# Substitutions in a minibinder against dihydrodipicolinate reductase

The binder covered a patch of β-strands and adjoining loops on an alphaproteobacterial dihydrodipicolinate reductase. This surface combined exposed nonpolar side chains with small hydroxyl groups, an arginine and several lysines. All structures were modelled, so every binding effect described here is a prediction rather than a measurement.

Target sequence: MAYGAATVSLLAACLFATGPFSASAAAADPMAPKDIQATFFDGRSFTATTPSGVSFRIVFEADGTVRREPTTAKAGAKGEGTWTLGPDGFCTTWKGAKANCFTVTKAGPNAWSVMKGPELKATWTK

Starting binder sequence: NEEVEDLLNDLDEDLFEALTIVYYLMEMFKGDKEIYRILKRIKRIIKRLRREVFRIQRIYDAIERRS

In silico complex, binder last:
């Protein structure tokens, strides 16, 4: 039976919907800066995961400090810096580095996308 | 300019991620002396590269202020 190829063609048409926008998934609006602060910048730790799957703990303090570290208690790749709110999101300045600014978009019940323009930089989970 | 600063920030973030991976591997292989020694070497290289990125950022910042 040679219908396997026809099935693939039908799936391709259905799965990829040949409409004008493969990117027509409605993008959630970025969180307002005040909402980012209220949700995350309260001194409680949460997990940040890079697009490649590397996770670390991050803490934003209300006093404008931020730190990150591996999930182990050992000394290691620790980072310390400061944060500010910007017009569209927040910025971090890690010690030695320049300010780097992001937006935050809700991605699920316990997941948020941290974006730099269209580029995903991290997923935050609680 | 902003593109150079963004690239340097991205490079430092990549190095931080790599360093995090090395620390996880060092914990995983702490019972294997040969692998652990290799991981320590990689850690030192990554830390050196991060210091070089920071130095480049400061040099670039100083050049921009002079113009």
């Amino acid at each position: 039976m040679a219908y396997g190829a026809a099935t693939v063609s039908l799936l391709a048409a259905c799965l990829f919907a040949t409409g004008p926008f493969s990117a027509s998934a409605a993008a959630a609006d970025p969180m307002a800066p005040k909402d980012i602060q209220a949700t995350f910048f309260d001194g409680r730790s949460f997990t940040a995961t890079t697009p490649s799957g590397v996770s670390f703990r991050i803490v934003f303090e209300a006093d404008g400090t931020v730190r990150r570290e591996p999930t182990t208690a050992k000394a290691g790749a620790k980072g310390e810096g400061t944060w500010t709110l910007g017009p569209d999101g927040f910025c971090t300045t890690w010690k030695g580095a320049k300010a780097n600014c992001f937006t935050v978009t809700k991605a699920g019940p316990n997941a948020w996308s941290v974006m730099k323009g269209p580029e995903l930089k991290a997923t935050w989970t609680k | 300019n902003e593109e150079v600063e963004d690239l340097l920030n991205d490079l430092d973030e990549d190095l931080f991620e790599a360093l995090t991976i090395v620390y996880y591997l060092m914990e995983m292989f702490k019972g294997d002396k040969e692998i652990y020694r290799i991981l320590k070497r990689i850690k030192r290289i990554i830390k050196r590269l991060r210091r070089e990125v920071f130095r480049i950022q400061r040099i670039y910042d100083a050049i921009e202020r002079r113009s």

The 67-residue minibinder made most of its contacts through helix 1, which ran from the target's Ala99 and Asn100, past Arg68 and Phe56, to Val54 and Pro70. Helix 2 met the target loop carrying Gly96 and Lys98. Each variant was built on the template, meaning the best design up to that point, initially the starting binder.

## Glu17Arg

Given Glu17Arg, predicted binding to the target dropped sharply. In the template, Glu17 on helix 1 hydrogen-bonded to the target's Thr50 and Ser52 and rested against Thr50 and Val54. With arginine there, the binder could not be placed reliably. A carboxylate accepts hydrogen bonds from hydroxyl groups, a role that the longer, positively charged arginine probably could not fill.

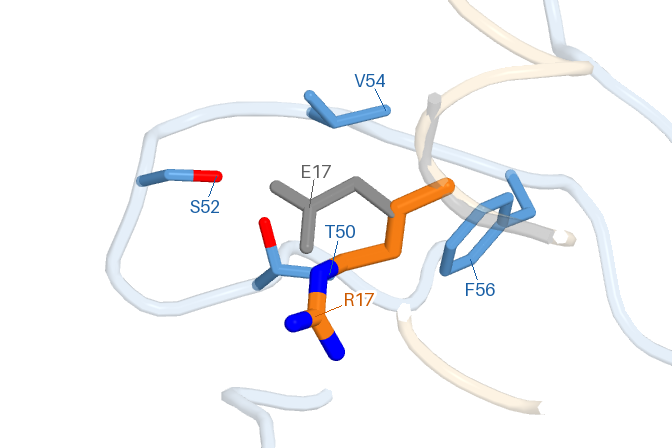
Glu17Arg, with the old side chain in gray, the new one in orange, and target residues Thr50, Ser52, Val54 and Phe56 in blue. Only one of the repeated predictions is pictured each time, with dashes for its possible hydrogen bonds; a bond that most other predictions lack is treated as absent in the text.

## Phe16Leu

In the Phe16Leu mutant, computed target binding was diminished. The binder's Phe16 had lain against the target's Phe56, Arg68 and Ala77, and the variant gave no dependable bound arrangement. Leucine is also hydrophobic, but it lacks the broad, flat face that presumably suited both an aromatic neighbour and an arginine.

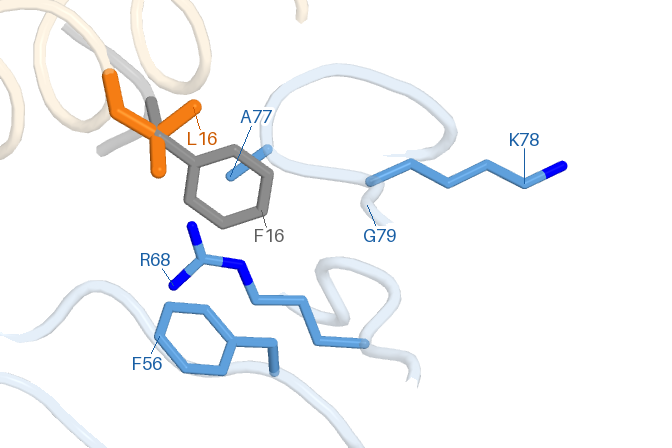
Phe16Leu beside target residues Phe56, Arg68 and Ala77.

## Glu13Asp + Phe16Leu

Under Glu13Asp + Phe16Leu, the interface was predicted to become much weaker. The binder's Glu13, a helical turn from Phe16, had formed a salt bridge with the target's Arg68, so both substitutions altered partners of the same arginine. The variant's position on the target was uncertain. The loss exceeded that from Phe16Leu alone, suggesting that the shorter acid added a cost of its own.

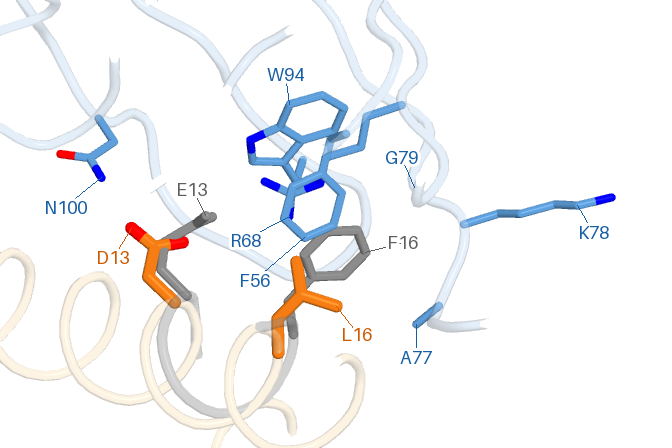
Glu13Asp + Phe16Leu among target residues Phe56, Arg68, Ala77, Trp94 and Asn100.

## Glu17Met

The Glu17Met variant was expected to show weaker binding than the template. Methionine settled against the target's Thr50, Val54 and Phe56, but the hydrogen bonds to Thr50 and Ser52 were gone. A close approach between the positive charges of binder Arg50 and target Arg68 also disappeared. Neither that relief nor the nonpolar contact seemed to repay the lost hydrogen bonds.

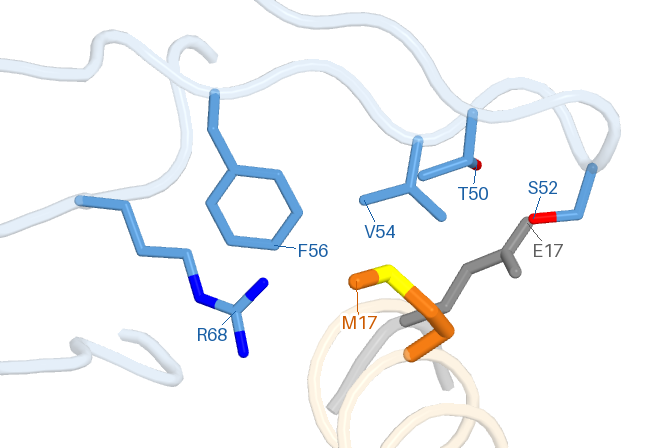
Glu17Met with target residues Thr50, Ser52, Val54, Phe56 and Arg68.

## Glu13Asp

Next to the template, the Glu13Asp variant was predicted to bind the target worse. Aspartate still formed the salt bridge with the target's Arg68, so the contacts alone did not explain the loss. With one methylene fewer, it may have reached the arginine at a less favorable distance or angle.

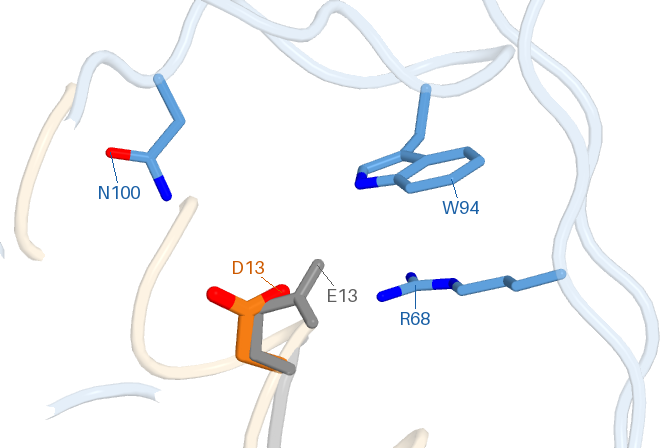
Glu13Asp near target residues Arg68, Trp94 and Asn100.

## Glu5Asp

With Glu5Asp, modelled binding to the target rose. Near the start of helix 1, Glu5 had only grazed the target's Lys98, whereas Asp5 lay against it and formed a salt bridge. The binder's Phe16 also gained contact with target Lys78. The shorter, less flexible acid probably held its charge in a better place for Lys98. This variant became the template.

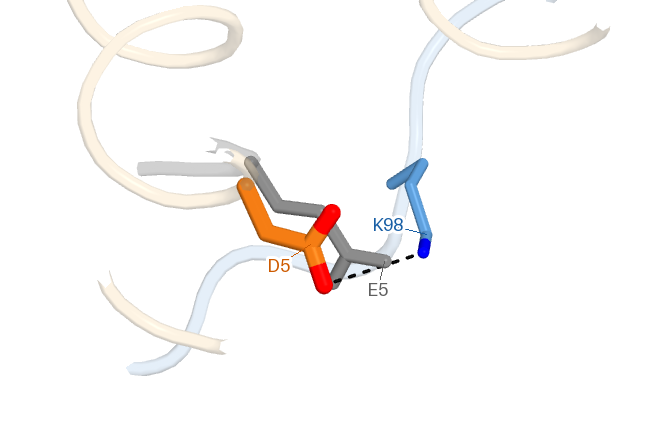
Glu5Asp beside the target's Lys98.

## Glu17Asp

The Glu17Asp mutant showed diminished target binding in the prediction. Aspartate still touched the target's Thr50 but lost the hydrogen bonds to Thr50 and Ser52 and the contact with Val54. Farther along helix 1, Tyr24 lost hydrogen bonds to the target's Ser55 backbone and Thr71 side chain. Since the charge was unchanged, glutamate's reach appeared to matter at this position.

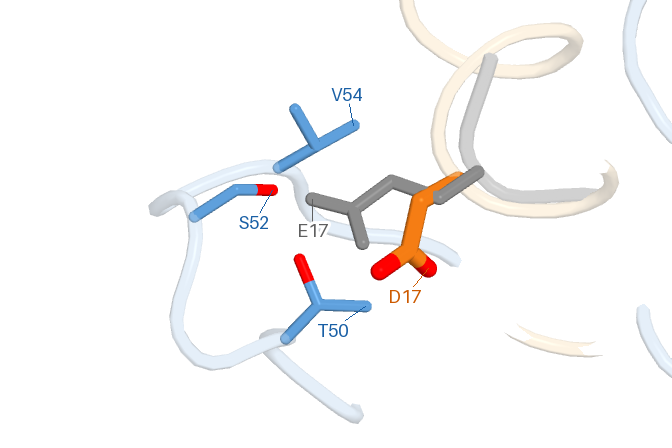
Glu17Asp with target residues Thr50, Ser52 and Val54.

## Asp12His + Leu19His

Under Asp12His + Leu19His, the computed interface became much stronger. On helix 1, His12 packed against the target's Ala97, which Asp12 had scarcely reached, while His19 kept leucine's contact with target Ala77. On helix 2, Glu64 gained a salt bridge with target Lys98, and Phe54 lost contact with target Ala97. Like-charge approaches also vanished between binder Asp10 and target Glu119, and between binder Arg50 and target Arg68.

A closer fit to the loop and better charge pairing may both have helped, but neither histidine was tested alone, so neither could take the credit. Both were carried forward with Asp5 in the new template.

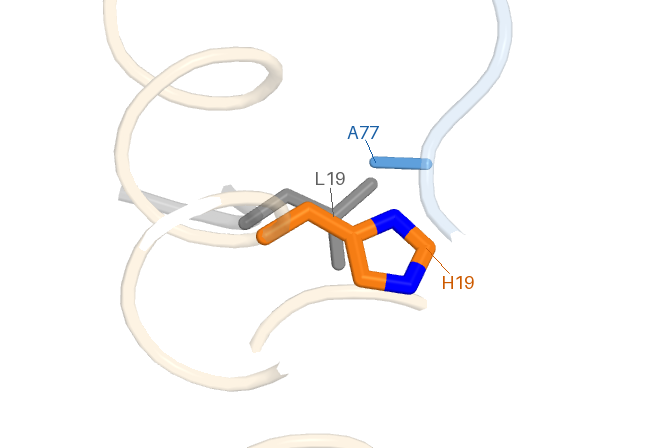
The Leu19His substitution beside the target's Ala77.

## Asp10Lys + Glu17Pro

The Asp10Lys + Glu17Pro variant was expected to bind far more weakly than the template. The binder's Asp10 had formed a salt bridge with target Lys121, and Glu17 had hydrogen-bonded to target Thr50 and Ser52. No trustworthy complex emerged. Lysine would bring a positive charge toward Lys121, while proline would remove the carboxylate and could kink helix 1. Their separate effects were unknown.

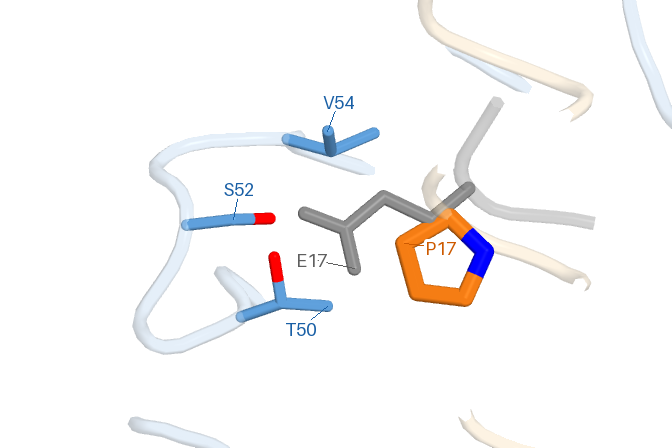
The Glu17Pro substitution with target residues Thr50, Ser52 and Val54.

## Glu13Ile + Phe16His

Compared with the template, Glu13Ile + Phe16His was predicted to bind far worse. Glu13 had paired with the target's Arg68, and Phe16 had contacted target Phe56, Arg68, Ala77 and Lys78. The variant's placement was too uncertain to assign new contacts. Isoleucine cannot form a salt bridge, and histidine is smaller and more polar than phenylalanine, so either could have undermined the fit around Arg68.

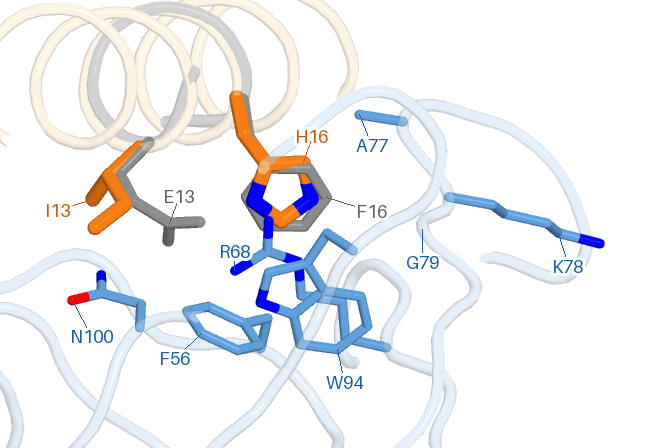
Glu13Ile + Phe16His laid onto the earlier design's pose, with target residues Phe56, Arg68, Ala77, Lys78 and Trp94.

## Gln57Thr

Given Gln57Thr, predicted binding stayed about level. Gln57 on helix 2 had only brushed the target's Gly96, Ala97 and Lys98. Threonine sat more closely against Ala97 and Lys98, and the binder's Asn9 and Asp61 also gained packing against that lysine. These extra contacts brought no evident benefit, and the template kept Gln57.

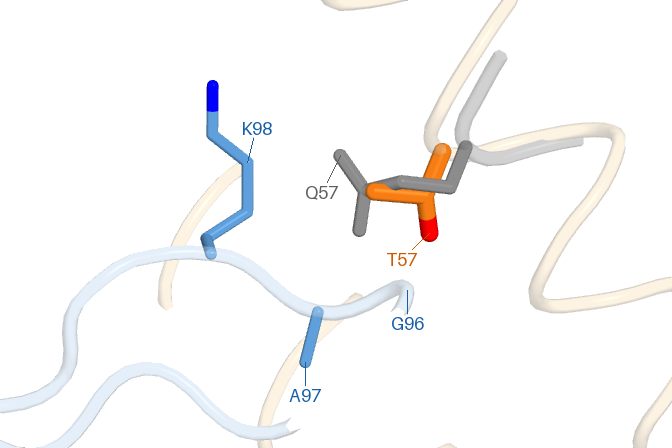
Gln57Thr beside target residues Gly96, Ala97 and Lys98.

## Glu64Lys

For the Glu64Lys mutant, modelled target binding was reduced. Near the end of helix 2, the salt bridge to the target's Lys98 gave way to a close approach of positive charges. The binder's Gln57 gained contact with Lys98, but this apparently did not offset the change from attraction to repulsion.

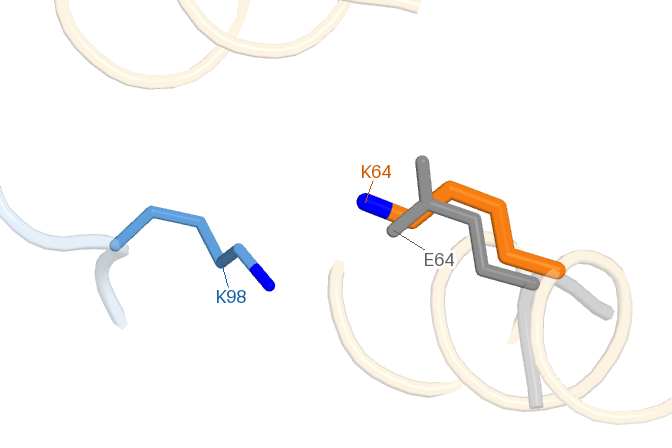
Glu64Lys next to the target's Lys98.

## Thr20Val

Under Thr20Val, the interface was predicted to become stronger. Thr20 on helix 1 had rested on the target's Val54, whereas valine contacted Val54, Phe56 and Pro70. Valine has nearly the same shape as threonine, with a methyl in place of the hydroxyl, which probably suited this nonpolar patch better.

Nearby, binder Glu27 gained a hydrogen bond to target Thr72. The binder's Phe16 and His19 lost their packing against target Ala77, as did its Tyr23 against target Gly76. Val20 joined the template.

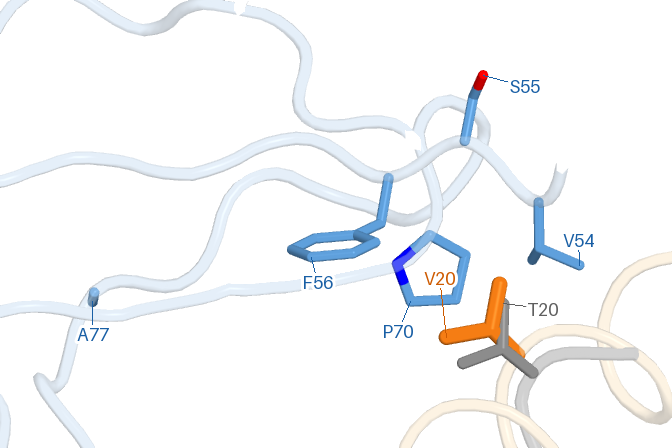
Thr20Val among target residues Val54, Ser55, Phe56, Pro70 and Ala77.

## Phe16Tyr + Phe54Ile

The Phe16Tyr + Phe54Ile variant was expected to show much weaker binding than the template. Tyr16 kept the contacts with target Phe56 and Arg68, touched Ala77 and hydrogen-bonded to its backbone. On helix 2, Phe54 had covered the target's Lys95 and Gly96, but isoleucine reached only Gly96.

The binder's Tyr23 moved from target Pro70 and Ala73 to Ala75 and Gly76, and its Tyr24 lost the hydrogen bond to the target's Ser55 backbone. Binder Asp6 gained a salt bridge with target Lys116. The new polar contacts may have come at the price of a poorer overall fit, though the loss could not be assigned to either substitution.

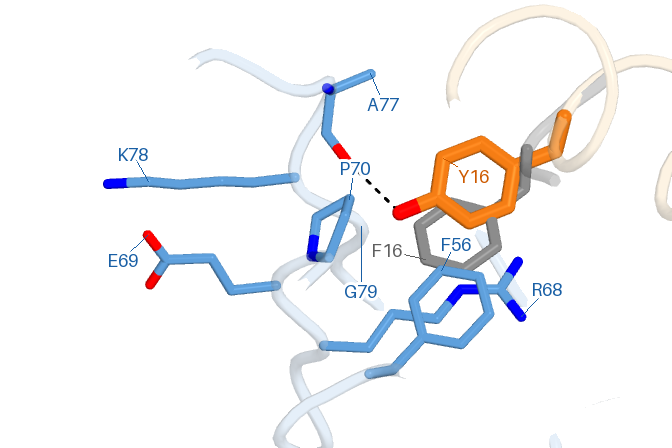
The Phe16Tyr substitution with target residues Phe56, Arg68, Pro70 and Ala77.

## Phe16Leu + Tyr60Phe

Next to the template, Phe16Leu + Tyr60Phe was computed to bind worse. Leu16 touched the target's Phe56 and Ala77 but lacked phenylalanine's contact with Arg68. On helix 2, Tyr60 had only skimmed target Lys98, and Phe60 made no consistent contact. Binder Asp6 again paired with target Lys116, while binder Tyr23 left target Pro70 and Ala73 for Ala75, and Tyr24 lost its bond to the target's Ser55 backbone. The result agreed with Phe16Leu alone, although an effect of Tyr60Phe could not be excluded.

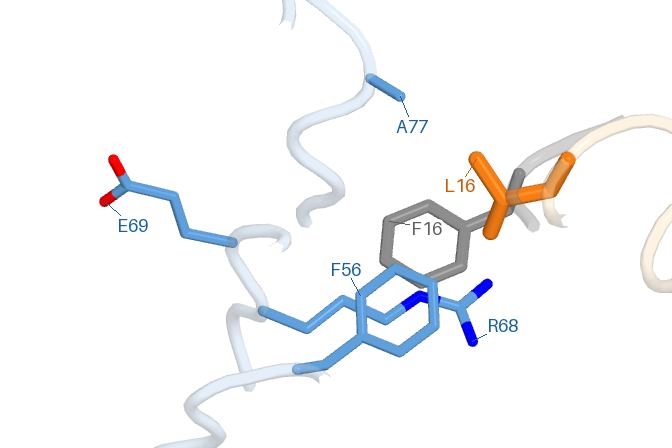
The Phe16Leu substitution with target residues Phe56, Arg68, Glu69 and Ala77.

## Glu17Trp

With Glu17Trp, predicted binding fell steeply. The variant had no reliable bound orientation. Tryptophan could not reproduce the carboxylate's hydrogen bonding to the target's Thr50 and Ser52, and its rigid bulk may have crowded a site that had still accommodated flexible methionine.

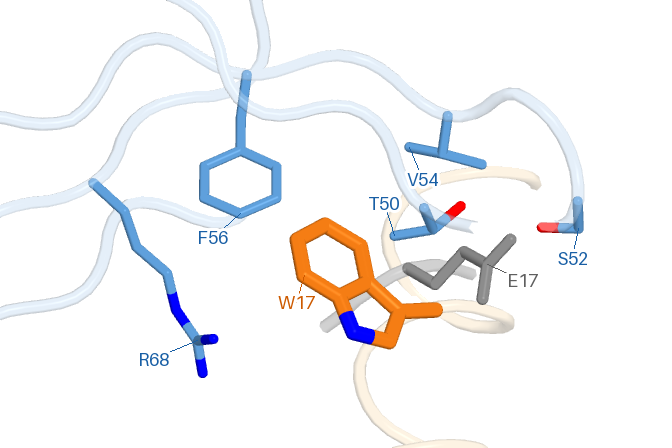
Glu17Trp near target residues Thr50, Ser52, Val54, Phe56 and Arg68.

## His19Leu + Phe54Lys

In the His19Leu + Phe54Lys mutant, computed target binding was greatly diminished. His19 had made only glancing contact with target Pro70, and the restored leucine lay against target Ala77, as did binder Phe16. On helix 2, Lys54 kept contact with the target's Gly96 but lost Lys95. The binder also gave up packing between its Glu17 and target Val54, and between its Tyr23 and target Pro70 and Ala73.

A salt bridge from binder Asp6 to target Lys116 and a hydrogen bond from binder Asn9 to the target's Lys98 backbone appeared but did not compensate. Replacing a ring with a positive charge beside a lysine-rich loop was a plausible cause, but it could not be separated from the removal of His19.

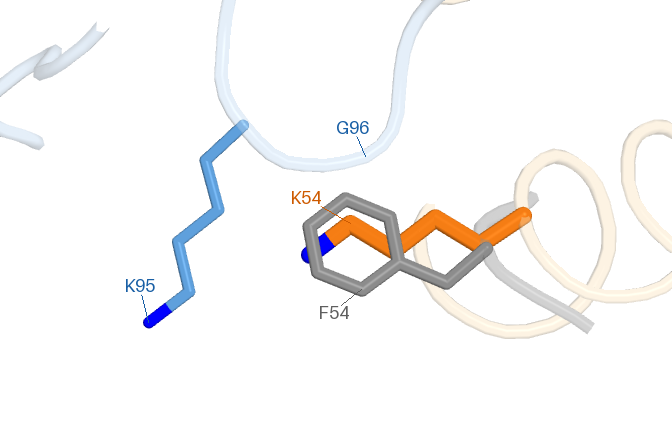
The Phe54Lys substitution beside target residues Lys95 and Gly96.

## Glu5Asp + Asp12His + Leu19His + Thr20Val

The best design overall carried Glu5Asp + Asp12His + Leu19His + Thr20Val. It was predicted to bind far better than the starting binder, and its interface was modelled with confidence. In this complex, the binder's His12 also hydrogen-bonded to the backbone of target Gly96.

Final binder sequence: NEEVDDLLNDLHEDLFEAHVIVYYLMEMFKGDKEIYRILKRIKRIIKRLRREVFRIQRIYDAIERRS

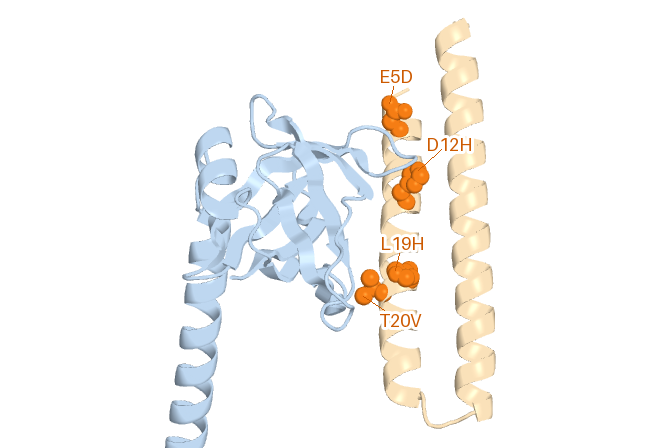
The whole final complex, with the target in pale blue, the binder in pale orange, and side chains that differ from the start as orange spheres.

## What the target wanted from a binder

The predictions favored a helix 1 built around Glu13, Phe16 and Glu17. Glutamate at 13 paired with target Arg68, phenylalanine at 16 lay against target Phe56 and Arg68, and glutamate at 17 reached target Thr50 and Ser52. At 20, nonpolar valine was preferred to threonine against the target's Val54, Phe56 and Pro70. The binder's Asn9, Ile21, Tyr23 and Tyr24 extended the interface but were never varied.

Around the target's Lys98, the predictions favored acidic binder residues, with aspartate at 5 and glutamate at 64 alongside the untested Asp61. Histidines at 12 and 19 were favored as a pair. Keeping the binder's Phe54 and Asp10 looked prudent, although both were changed only together with other positions, while position 57 accepted glutamine or threonine.

The predictions argued against shortening the glutamates at 13 or 17, placing a hydrophobic or basic residue at 17, exchanging the ring at 16 for leucine, and setting a positive charge next to the target's Lys98. Added contacts did not by themselves improve predicted binding, particularly when established hydrogen bonds or packing were lost in exchange.